The binder covers a patch of a DUF2703 domain-containing protein made of one helix, the acidic loop leading into it, and a neighbouring strand and loop from much later in the chain. That binder is a nanobody, and it meets the patch with its CDR loops and part of its framework. All structures and outcomes here are computer predictions, and none has been tested at the bench.

Target sequence: MEIELLYTEDCPWYQTVLKYLEEIVKEKKLDIPVKMLKIKSDDDAVKHRFTGSPTARGNGQDIDFAAQEKEIVSMGCRLYLEGDKISNLPSKEMIRRAIESYIQGTSN

Starting nanobody: QVQLQESGGGLVQPGGSLRLSCAASGSISSFILVGWYRQPPGKQREWVATIFDDDSTYYADSVKGRFAISRDNAKNTVYLQMNDLKPEDTAVYYCNAARESSFSWGQGTQVTVSS

Computed backbone of the complex, before any changes:
């Protein structure tokens, strides 16, 4: 199992997401590496199906389960919708739920 | 919109030290993070260090143990103490500060490490 964090440096929120990922991985006593992937160009974004910065995935599944539908490839700063709140920063709780789901998926 | 201004760059010999400052026009206590980045000659900008609103700090592997980020909320300033400088540290250094849905970059300060 591997967690990927895809980002551009122009959108700084990937750093908070990395902090949340590392805190949650430690909290759950997991030995899961976080792979950082800097997206450098539109071609890079297409290759990795990048839907804006930051994007985080576990085994190819996005942390935002509601955003699994037709995602538009983008080099821009990604927006997360959680209830009525719109933010460039996904909540720690969204990330925690995603990791919990990934763990149960890998037990097979 | 908060404005950021870097200062403290200059020419220094290998093994030397510099302290960079990033001064904000408004309160830095409202940012969720403040980071330092650098752009070496002919290379892409790369992350160096970050301080979060809870005062936790993180560093790129290439600077860990040599650089220290800190802040002074009363002065609305974030610092980068750079020790044991190497020619590879030559770059324009930028600060960046972010809230949940907005961010600002400074204009940069040049650091040159050369004998």
């Amino acid at each position: 199992m591997e967690i990927e964090l895809l980002y551009t440096e122009d959108c700084p929120w990937y750093q908070t997401v990395l902090k949340y990922l590392e805190e949650i991985v430690k909290e759950k006593k997991l030995d899961i590496p976080v792979k950082m992937l800097k997206i450098k160009s539109d071609d890079d974004a297409v290759k990795h199906r990048f839907t804006g910065s930051p994007t985080a995935r576990g085994n190819g599944q996005d942390i935002d389960f509601a955003a699994q539908e037709k995602e538009i490839v983008s080099m821009g700063c990604r927006l997360y919708l959680e209830g009525d709140k719109i933010s460039n920063l996904p909540s720690k709780e969204m990330i925690r739920r995603a990791i919990e789901s990934y763990i149960q998926g890998t037990s097979n | 919109q908060v404005q950021l201004q870097e200062s403290g760059g200059g020419l220094v010999q290998p093994g030397g030290s510099l302290r960079l400052s990033c001064a904000a026009s408004g309160s830095i206590s409202s940012f969720i993070l403040v980071g330092w980045y650098r752009q070496p000659p002919g290379k892409q900008r790369e992350w160096v260090a970050t301080i979060f609103d809870d005062d936790s700090t993180y560093y790129a592997d290439s600077v860990k143990g040599r650089f220290a980020i800190s802040r002074d909320n009363a002065k609305n300033t974030v610092y980068l103490q750079m020790n044991d400088l190497k020619p590879e540290d030559t770059a324009v250094y930028y600060c960046n500060a972010a809230r949940e849905s907005s961010f600002s970059w400074g204009q940069g300060t040049q650091v040159t490490v050369s004998s």

Residues are numbered sequentially along each chain, not by an antibody scheme. At the start, the binder's CDR3 lies over target P12 and W13 and reaches across to K85, S87 and N88. CDR1 meets P12, CDR2 follows the helix along Q15, T16 and K19, and the framework contacts E9, D10, Q15 and K38. Every mutation is made in the binder, and each candidate is compared with the parent sequence, meaning the best design up to that point.

## Candidate 1: S102T

Should the binder carry S102T, its predicted affinity for the target will hold steady. This CDR3 serine only grazes target W13, and threonine does the same, so the extra methyl group seems to find little to do. Binder R45 loses a backbone hydrogen bond with target K38 at no apparent cost. The parent sequence stays as it is.

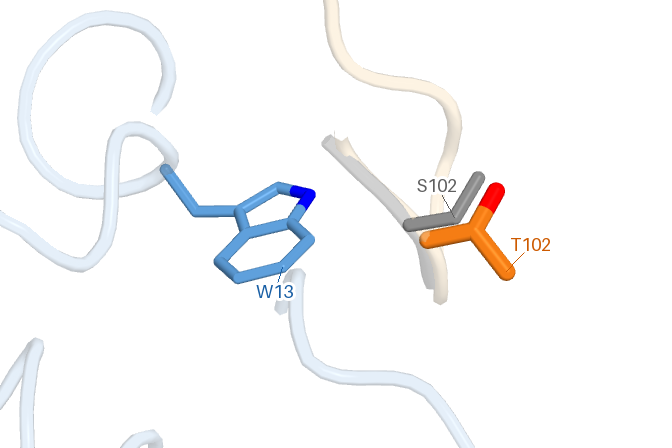
S102T beside target W13, with the old side chain in gray, the new one in orange and target residues in blue. These views use one predicted model apiece and draw its polar contacts as dashes; a bond that most other predictions lack is treated as absent in the text.

## Candidate 2: S101R

The S101R variant looks, in the model, like neither a better nor a worse binder than the parent sequence. In CDR3, serine brushes target W13, I86, S87 and N88, while the longer arginine settles against I86 and S87. Binder I32 also reaches target L89, but the framework gives up contacts with E9 and K38. Gains and losses may simply cancel, and serine stays.

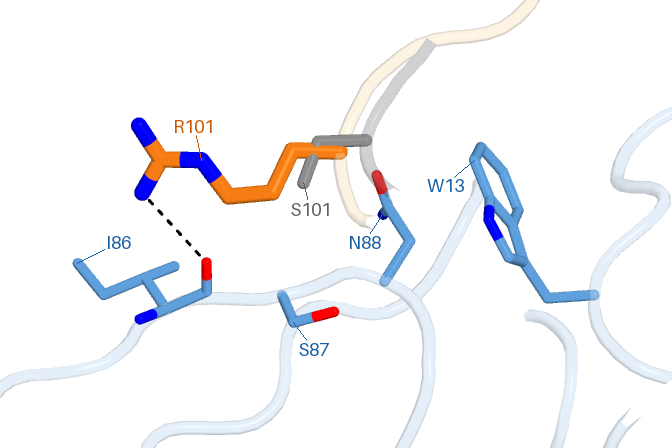
S101R with target W13, I86, S87 and N88.

## Candidate 3: E100W

E100W vs. the parent sequence: predicted to be much weaker. This CDR3 glutamate forms a salt bridge with target K85 and has hydrogen bonds involving the backbone with W13, S87 and N88. With tryptophan, the model cannot place the binder reliably. The large ring may disturb the loop's fit, though this candidate cannot separate added bulk from lost charge.

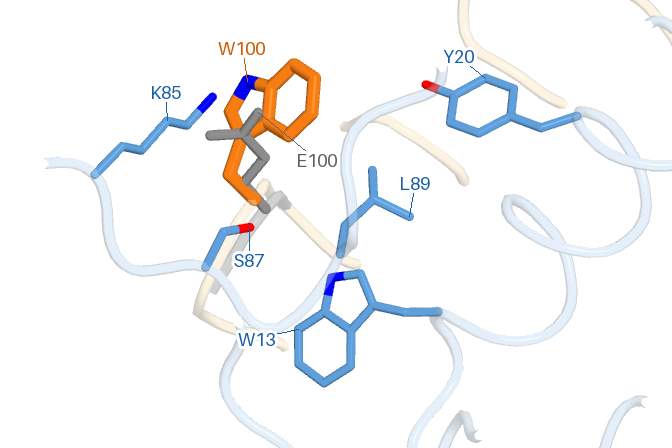
E100W with target W13, Y20, K85, S87 and L89.

## Candidate 4: L33G

Should the binder carry L33G, its modelled affinity will fall sharply. The CDR1 leucine rests against target P12, whose ring offers a small nonpolar surface. Glycine removes the side chain and frees the backbone, and no dependable complex emerges. Lost packing, a looser CDR1 or both could be responsible. Leucine stays.

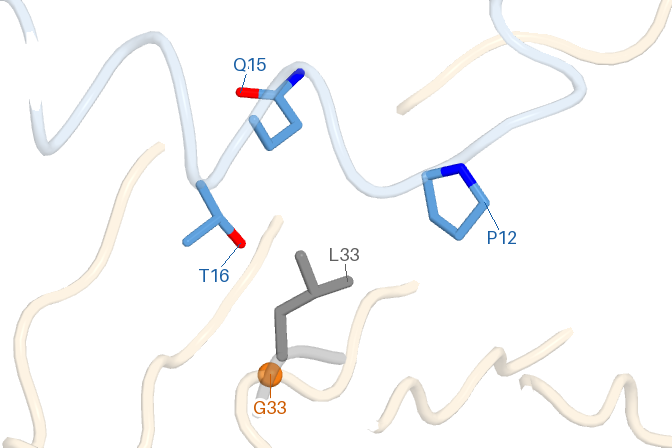
L33G with target P12, Q15 and T16.

## Candidate 5: R99S and F103H

The variant with R99S and F103H looks like a better binder than the parent sequence in the prediction. Both positions are in CDR3. Residue 99 keeps its backbone hydrogen bond with target W13. At 103, phenylalanine lies against target D10, P12 and W13, whereas histidine keeps the P12 and W13 packing and hydrogen-bonds to the D10 backbone.

Binder A98 also gains contact with W13, while L33 slips off P12 and the framework loses contacts with E9 and K38. The new hydrogen bond is a plausible source of the gain, but this pair alone cannot assign credit. Both mutations enter the parent sequence.

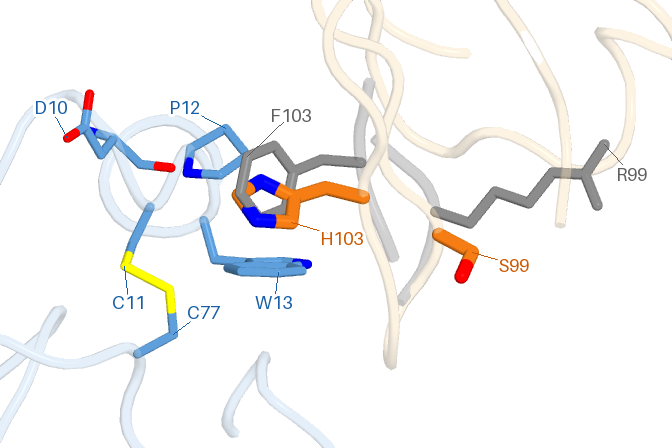
F103H and R99S with target D10, C11, P12, W13 and C77.

## Candidate 6: D54Q

D54Q vs. the parent sequence: far weaker, by prediction. The CDR2 aspartate makes a salt bridge with K19 on the target helix. Glutamine is longer and neutral, so it cannot supply that charge pairing, and the model finds no convincing placement for the binder. The aspartate, which appears to help anchor CDR2, is retained.

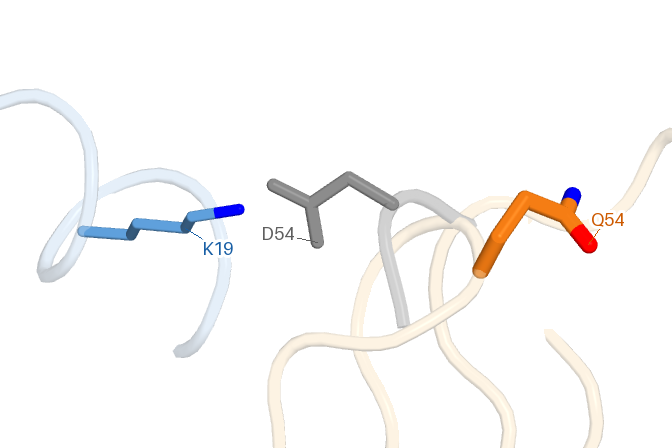
D54Q near target K19, with the variant laid onto the earlier design's pose.

## Candidate 7: F52Q

Should the binder carry F52Q, its affinity is expected to drop steeply. In CDR2, F52 spreads across target Q15, T16 and K19. These are polar residues, but their carbon portions can make a good bed for an aromatic ring. Flexible glutamine lacks that broad face, which may be why the predicted complex becomes unreliable. Phenylalanine stays.

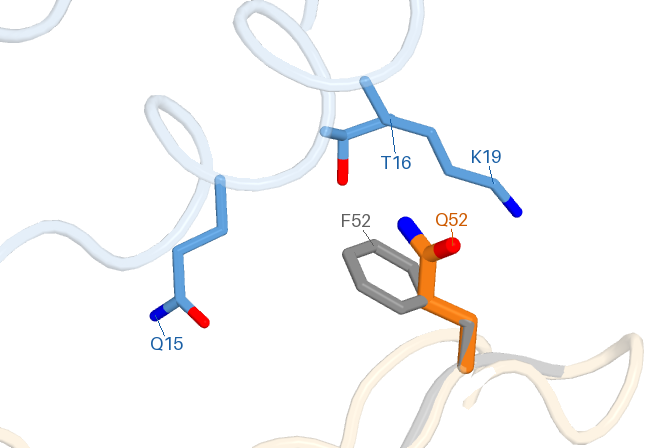
F52Q with target Q15, T16 and K19, the variant laid onto the earlier design's pose.

## Candidate 8: H103F

The H103F variant looks like a much worse binder than the parent sequence in the model. Phenylalanine still covers target P12 and W13, but cannot make histidine's hydrogen bond to the D10 backbone. Restored contacts between binder L33 and P12, and binder Y37 and E9, do not compensate.

Because S99 is still present, this reversal isolates position 103. Histidine is clearly preferred here, probably for its hydrogen bond, and it stays. Whether R99S contributes anything remains open.

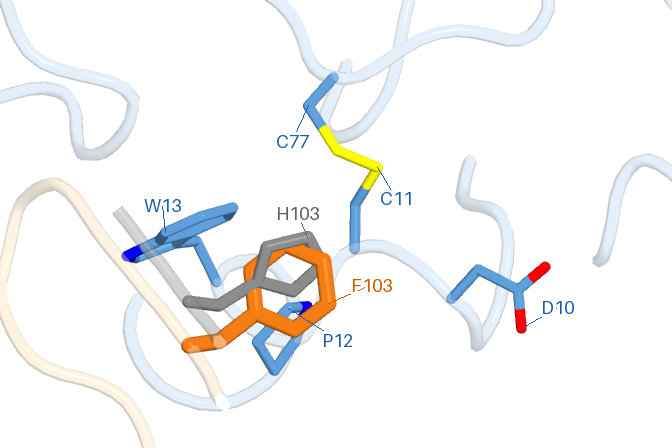
H103F with target D10, C11, P12, W13 and C77.

## Candidate 9: H103Q

H103Q vs. the parent sequence: predicted to be stronger. Glutamine keeps both the hydrogen bond to the target D10 backbone and the packing against P12 and W13, so a ring is evidently unnecessary here. Binder L33 now also leans on P12 and Q15. Perhaps the more flexible side chain satisfies the backbone while letting CDR1 settle closer. Q103 joins the parent sequence.

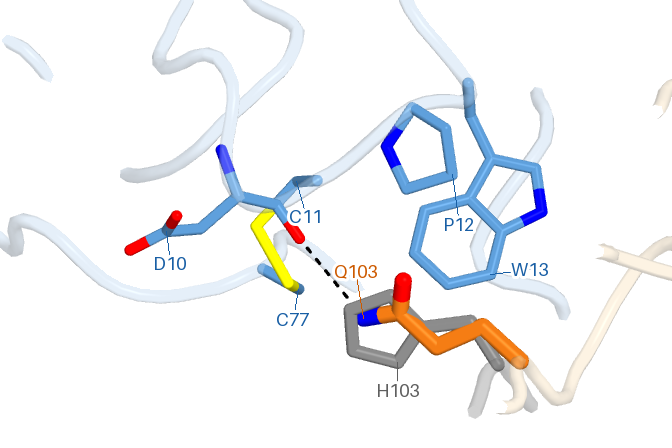
H103Q with target D10, C11, P12, W13 and C77.

## Candidate 10: T50D and E100D

Should the binder carry T50D and E100D, its computed affinity will fall a long way. In CDR2, aspartate 50 still touches target Q15 but loses threonine's hydrogen bond to it, and binder Y37 and W47 lose their bonds to Q15 too. In CDR3, the shorter acid keeps the K85 salt bridge and the backbone pairing with N88, but drops the hydrogen bonds with S87 and L89.

An unpaired charge beside Q15 could be costly, as could a shifted CDR3. Neither mutation can be blamed alone, and neither is kept.

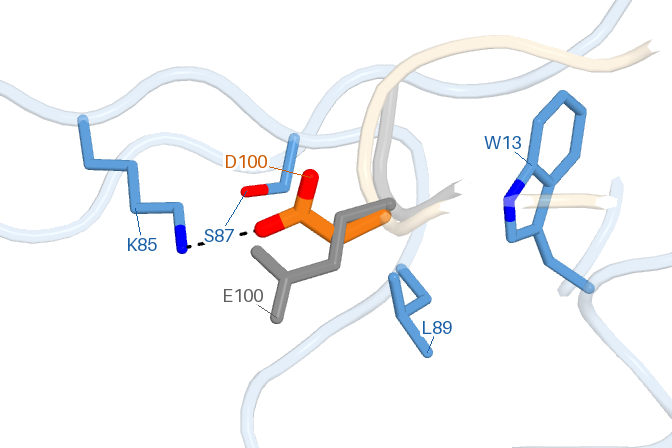
E100D with target W13, K85, S87 and L89.

## Candidate 11: N96F and S99V

The variant with N96F and S99V is modelled as a far worse binder than the parent sequence. In CDR3, phenylalanine turns a glancing contact with target P12 into real packing, and valine preserves the backbone hydrogen bond with W13. Binder Y58 gains contact with K19, but L33 and T50 lose packing against Q15, and W47 loses its backbone bond with E9.

The extra bulk may push the binder out of position, though the two mutations cannot be disentangled. Both are dropped.

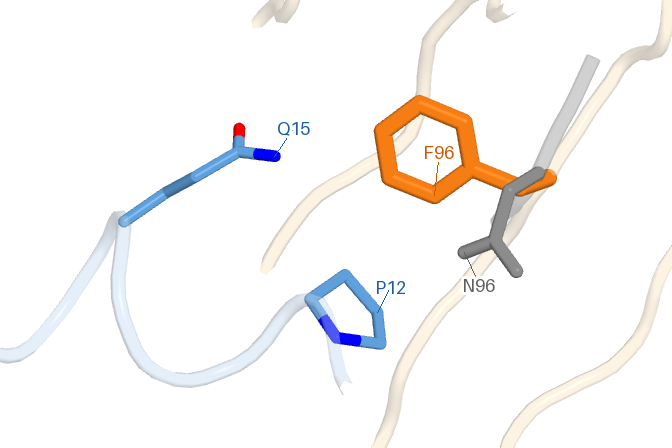
N96F with target P12 and Q15.

## Candidate 12: E100N

E100N vs. the parent sequence: equivalent in the prediction. Asparagine gives up the salt bridge with target K85 but keeps the backbone hydrogen bonds with S87, N88 and L89, while binder L33 loses touch with Q15. The charge therefore seems dispensable, which points to bulk as the likelier trouble with tryptophan earlier. With nothing gained, E100 remains.

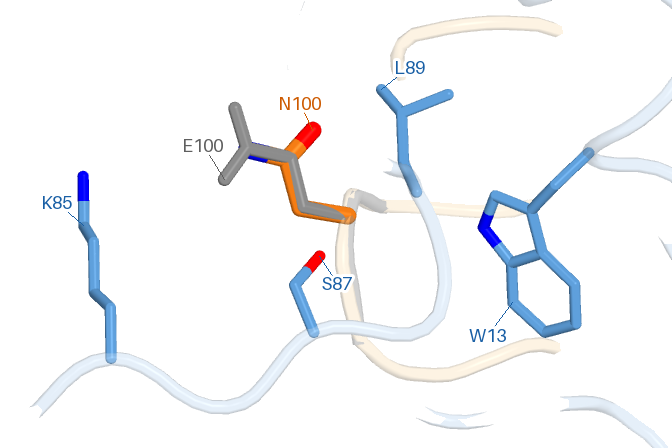
E100N with target W13, K85, S87 and L89.

## Candidate 13: D54E

Should the binder carry D54E, its predicted affinity will fall. Glutamate preserves the salt bridge with target K19 and even escapes aspartate's closeness to the like-charged E23, although binder L33 loses contact with Q15. These contacts do not readily explain the decline. Together with D54Q, it suggests that both a negative charge and a short reach suit this spot, so aspartate stays.

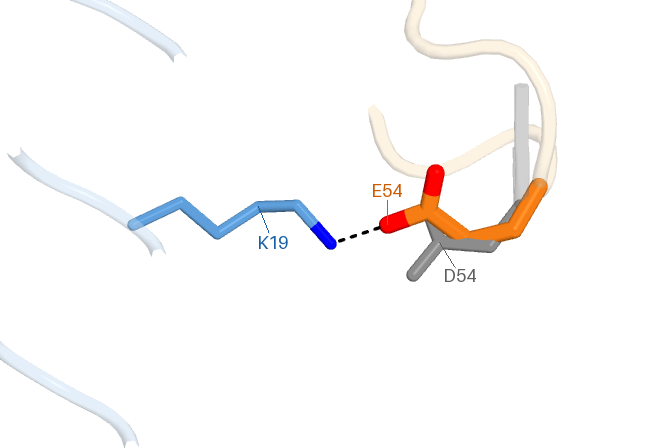
D54E beside target K19.

## Candidate 14: F52V

The F52V variant looks like a far worse binder than the parent sequence in the model, which can no longer settle on a trustworthy complex. Valine is nonpolar, but probably too short to span target Q15, T16 and K19 as phenylalanine does. Hydrophobicity alone seems insufficient at this CDR2 position.

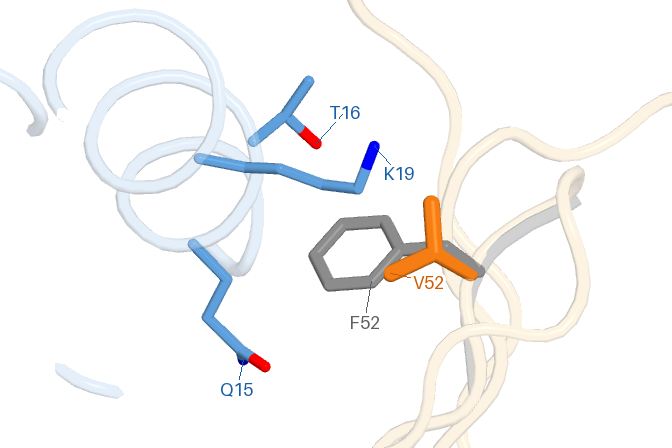
F52V with target Q15, T16 and K19, the variant laid onto the earlier design's pose.

## Candidate 15: Y58N

Y58N vs. the parent sequence: stronger, as computed. By now this CDR2 tyrosine only skims target K19, and asparagine makes similarly faint contact with Q15 and L18. The larger changes are elsewhere: binder I32 and E100 come to rest on target L89, and N96 on P12, while L33, Y37 and W47 lose packing or hydrogen bonds to Q15.

Removing a large, underused ring may let the binder sit more snugly toward L89, although the contacts at 58 itself do not explain the gain. N58 is carried forward.

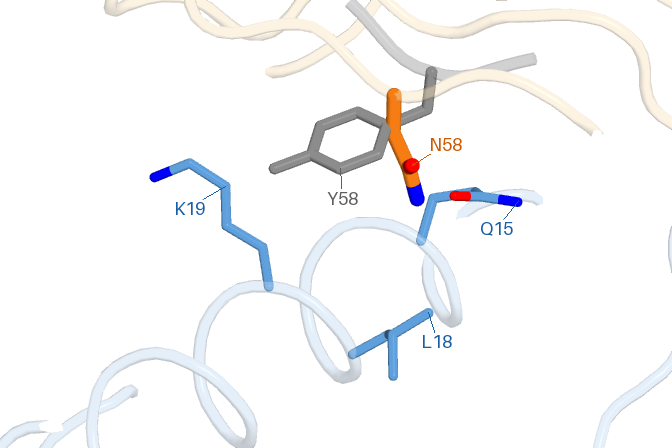
Y58N with target Q15, L18 and K19.

## Candidate 16: F52Y

Should the binder carry F52Y, its affinity is predicted to fall. Tyrosine keeps the ring against target Q15 and K19 and adds a hydrogen bond to the Q15 backbone, but loses contact with T16. Binder L33, Y37 and W47 regain their interactions with Q15, to no net benefit. Accommodating the hydroxyl may draw the ring away from its best position, and phenylalanine is kept.

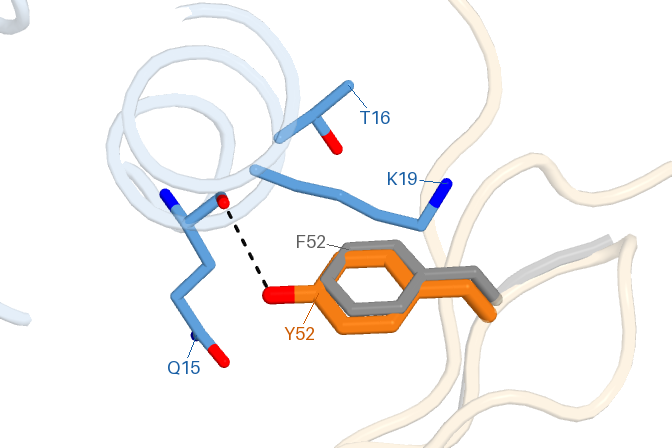
F52Y with target Q15, T16 and K19.

## Candidate 17: L33I and F52Y

The variant with L33I and F52Y looks like a worse binder than the parent sequence in the prediction. Isoleucine in CDR1 meets target P12 as leucine does, and binder T50 gains packing against Q15. Tyrosine again bonds to the Q15 backbone and leaves T16. Since F52Y alone is also unfavourable, isoleucine offers no rescue but shows no clear harm of its own. Neither is adopted.

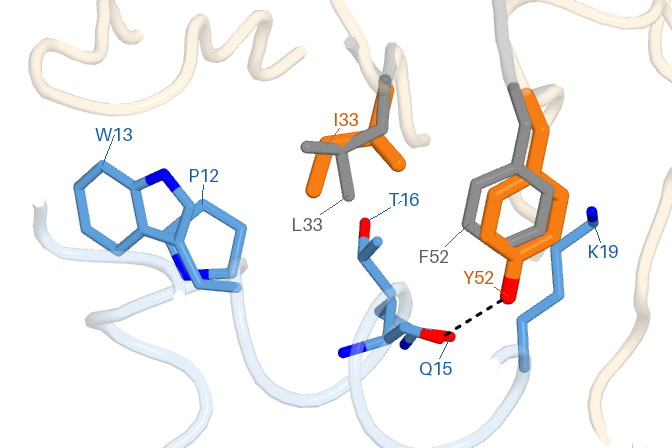
F52Y and L33I with target P12, W13, Q15, T16 and K19.

## Candidate 18: T50L and E100Y

T50L with E100Y vs. the parent sequence: predicted to be much weaker. Leucine in CDR2 presses against target Q15, which threonine now hardly reaches, and binder L33 gains contact there too. Tyrosine in CDR3 loses the K85 salt bridge, keeps the N88 and L89 contacts and adds a backbone hydrogen bond with S87.

Meanwhile, framework W47 loses its hold on target E9 and Q15, and W105 leaves D10. Either larger side chain could be levering the framework away, so the cause stays unassigned and both are discarded.

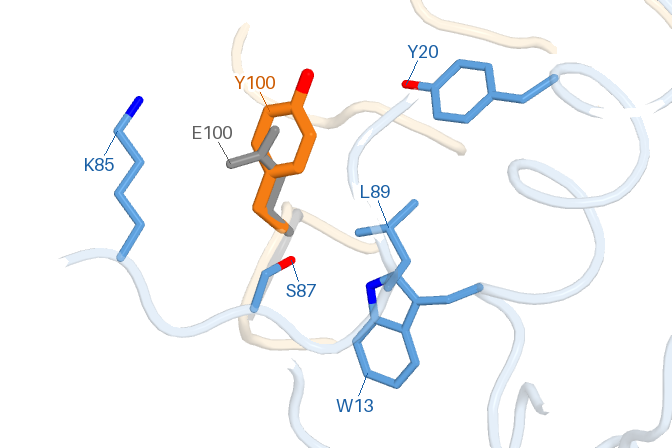
E100Y with target W13, Y20, K85, S87 and L89.

## Candidate 19: F52Q

Should the binder carry F52Q, this time alongside Q103 and N58, its modelled affinity will fall sharply. The model now does place the binder, with glutamine touching target Q15 and hydrogen-bonding to its backbone. The contacts with T16 and K19 are gone, however, and the hydrogen bond appears a poor exchange for the ring's broad coverage. F52 stays.

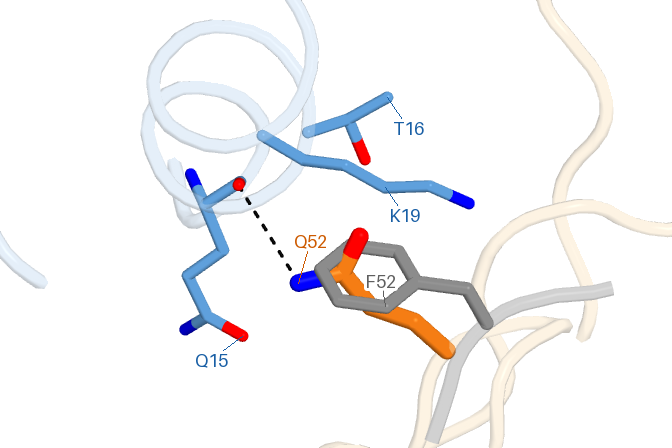
F52Q with target Q15, T16 and K19.

## What this target wants

The best design overall is candidate 15, which differs from the start by Y58N, R99S and F103Q. It is predicted to bind far better than the starting nanobody, and its interface is modelled with confidence.

Final nanobody: QVQLQESGGGLVQPGGSLRLSCAASGSISSFILVGWYRQPPGKQREWVATIFDDDSTNYADSVKGRFAISRDNAKNTVYLQMNDLKPEDTAVYYCNAASESSQSWGQGTQVTVSS

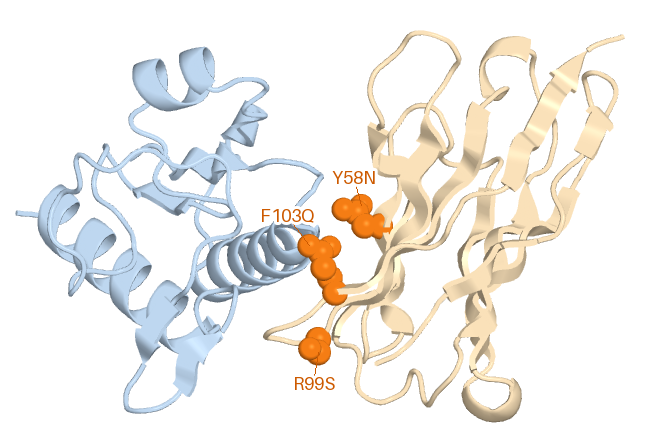
The whole final complex, with the target in pale blue, the binder in pale orange and side chains that differ from the start as orange spheres.

Along the target helix, the predictions favor phenylalanine at binder position 52, spanning Q15, T16 and K19, and aspartate at 54, paired with K19. Every replacement tried at either position does worse. At nearby 58, a small asparagine is preferred to tyrosine.

Around target P12 and W13, they favor a side chain at 103 that can both pack and hydrogen-bond to the D10 backbone, with glutamine ahead of histidine and histidine well ahead of phenylalanine. Position 33 wants an aliphatic side chain such as leucine against P12. Binder N96, A98 and S99 complete this patch, while framework R45, W47 and W105 hold the E9 and D10 loop.

Near target N88 and L89, position 100 seems to work largely through its backbone, accepting glutamate or asparagine, with I32 also resting on L89. Positions 101 and 102 tolerate the mutations tried without benefiting.

The predictions argue against glycine at 33, a large aromatic at 100, and lengthening or neutralizing D54. The paired mutations also counsel caution over charge or bulk at 50 and added bulk at 96 and 99, though their separate effects are unknown. Above all, they do not favor adding a hydrogen bond at 52 at the expense of the ring's fit across the helix.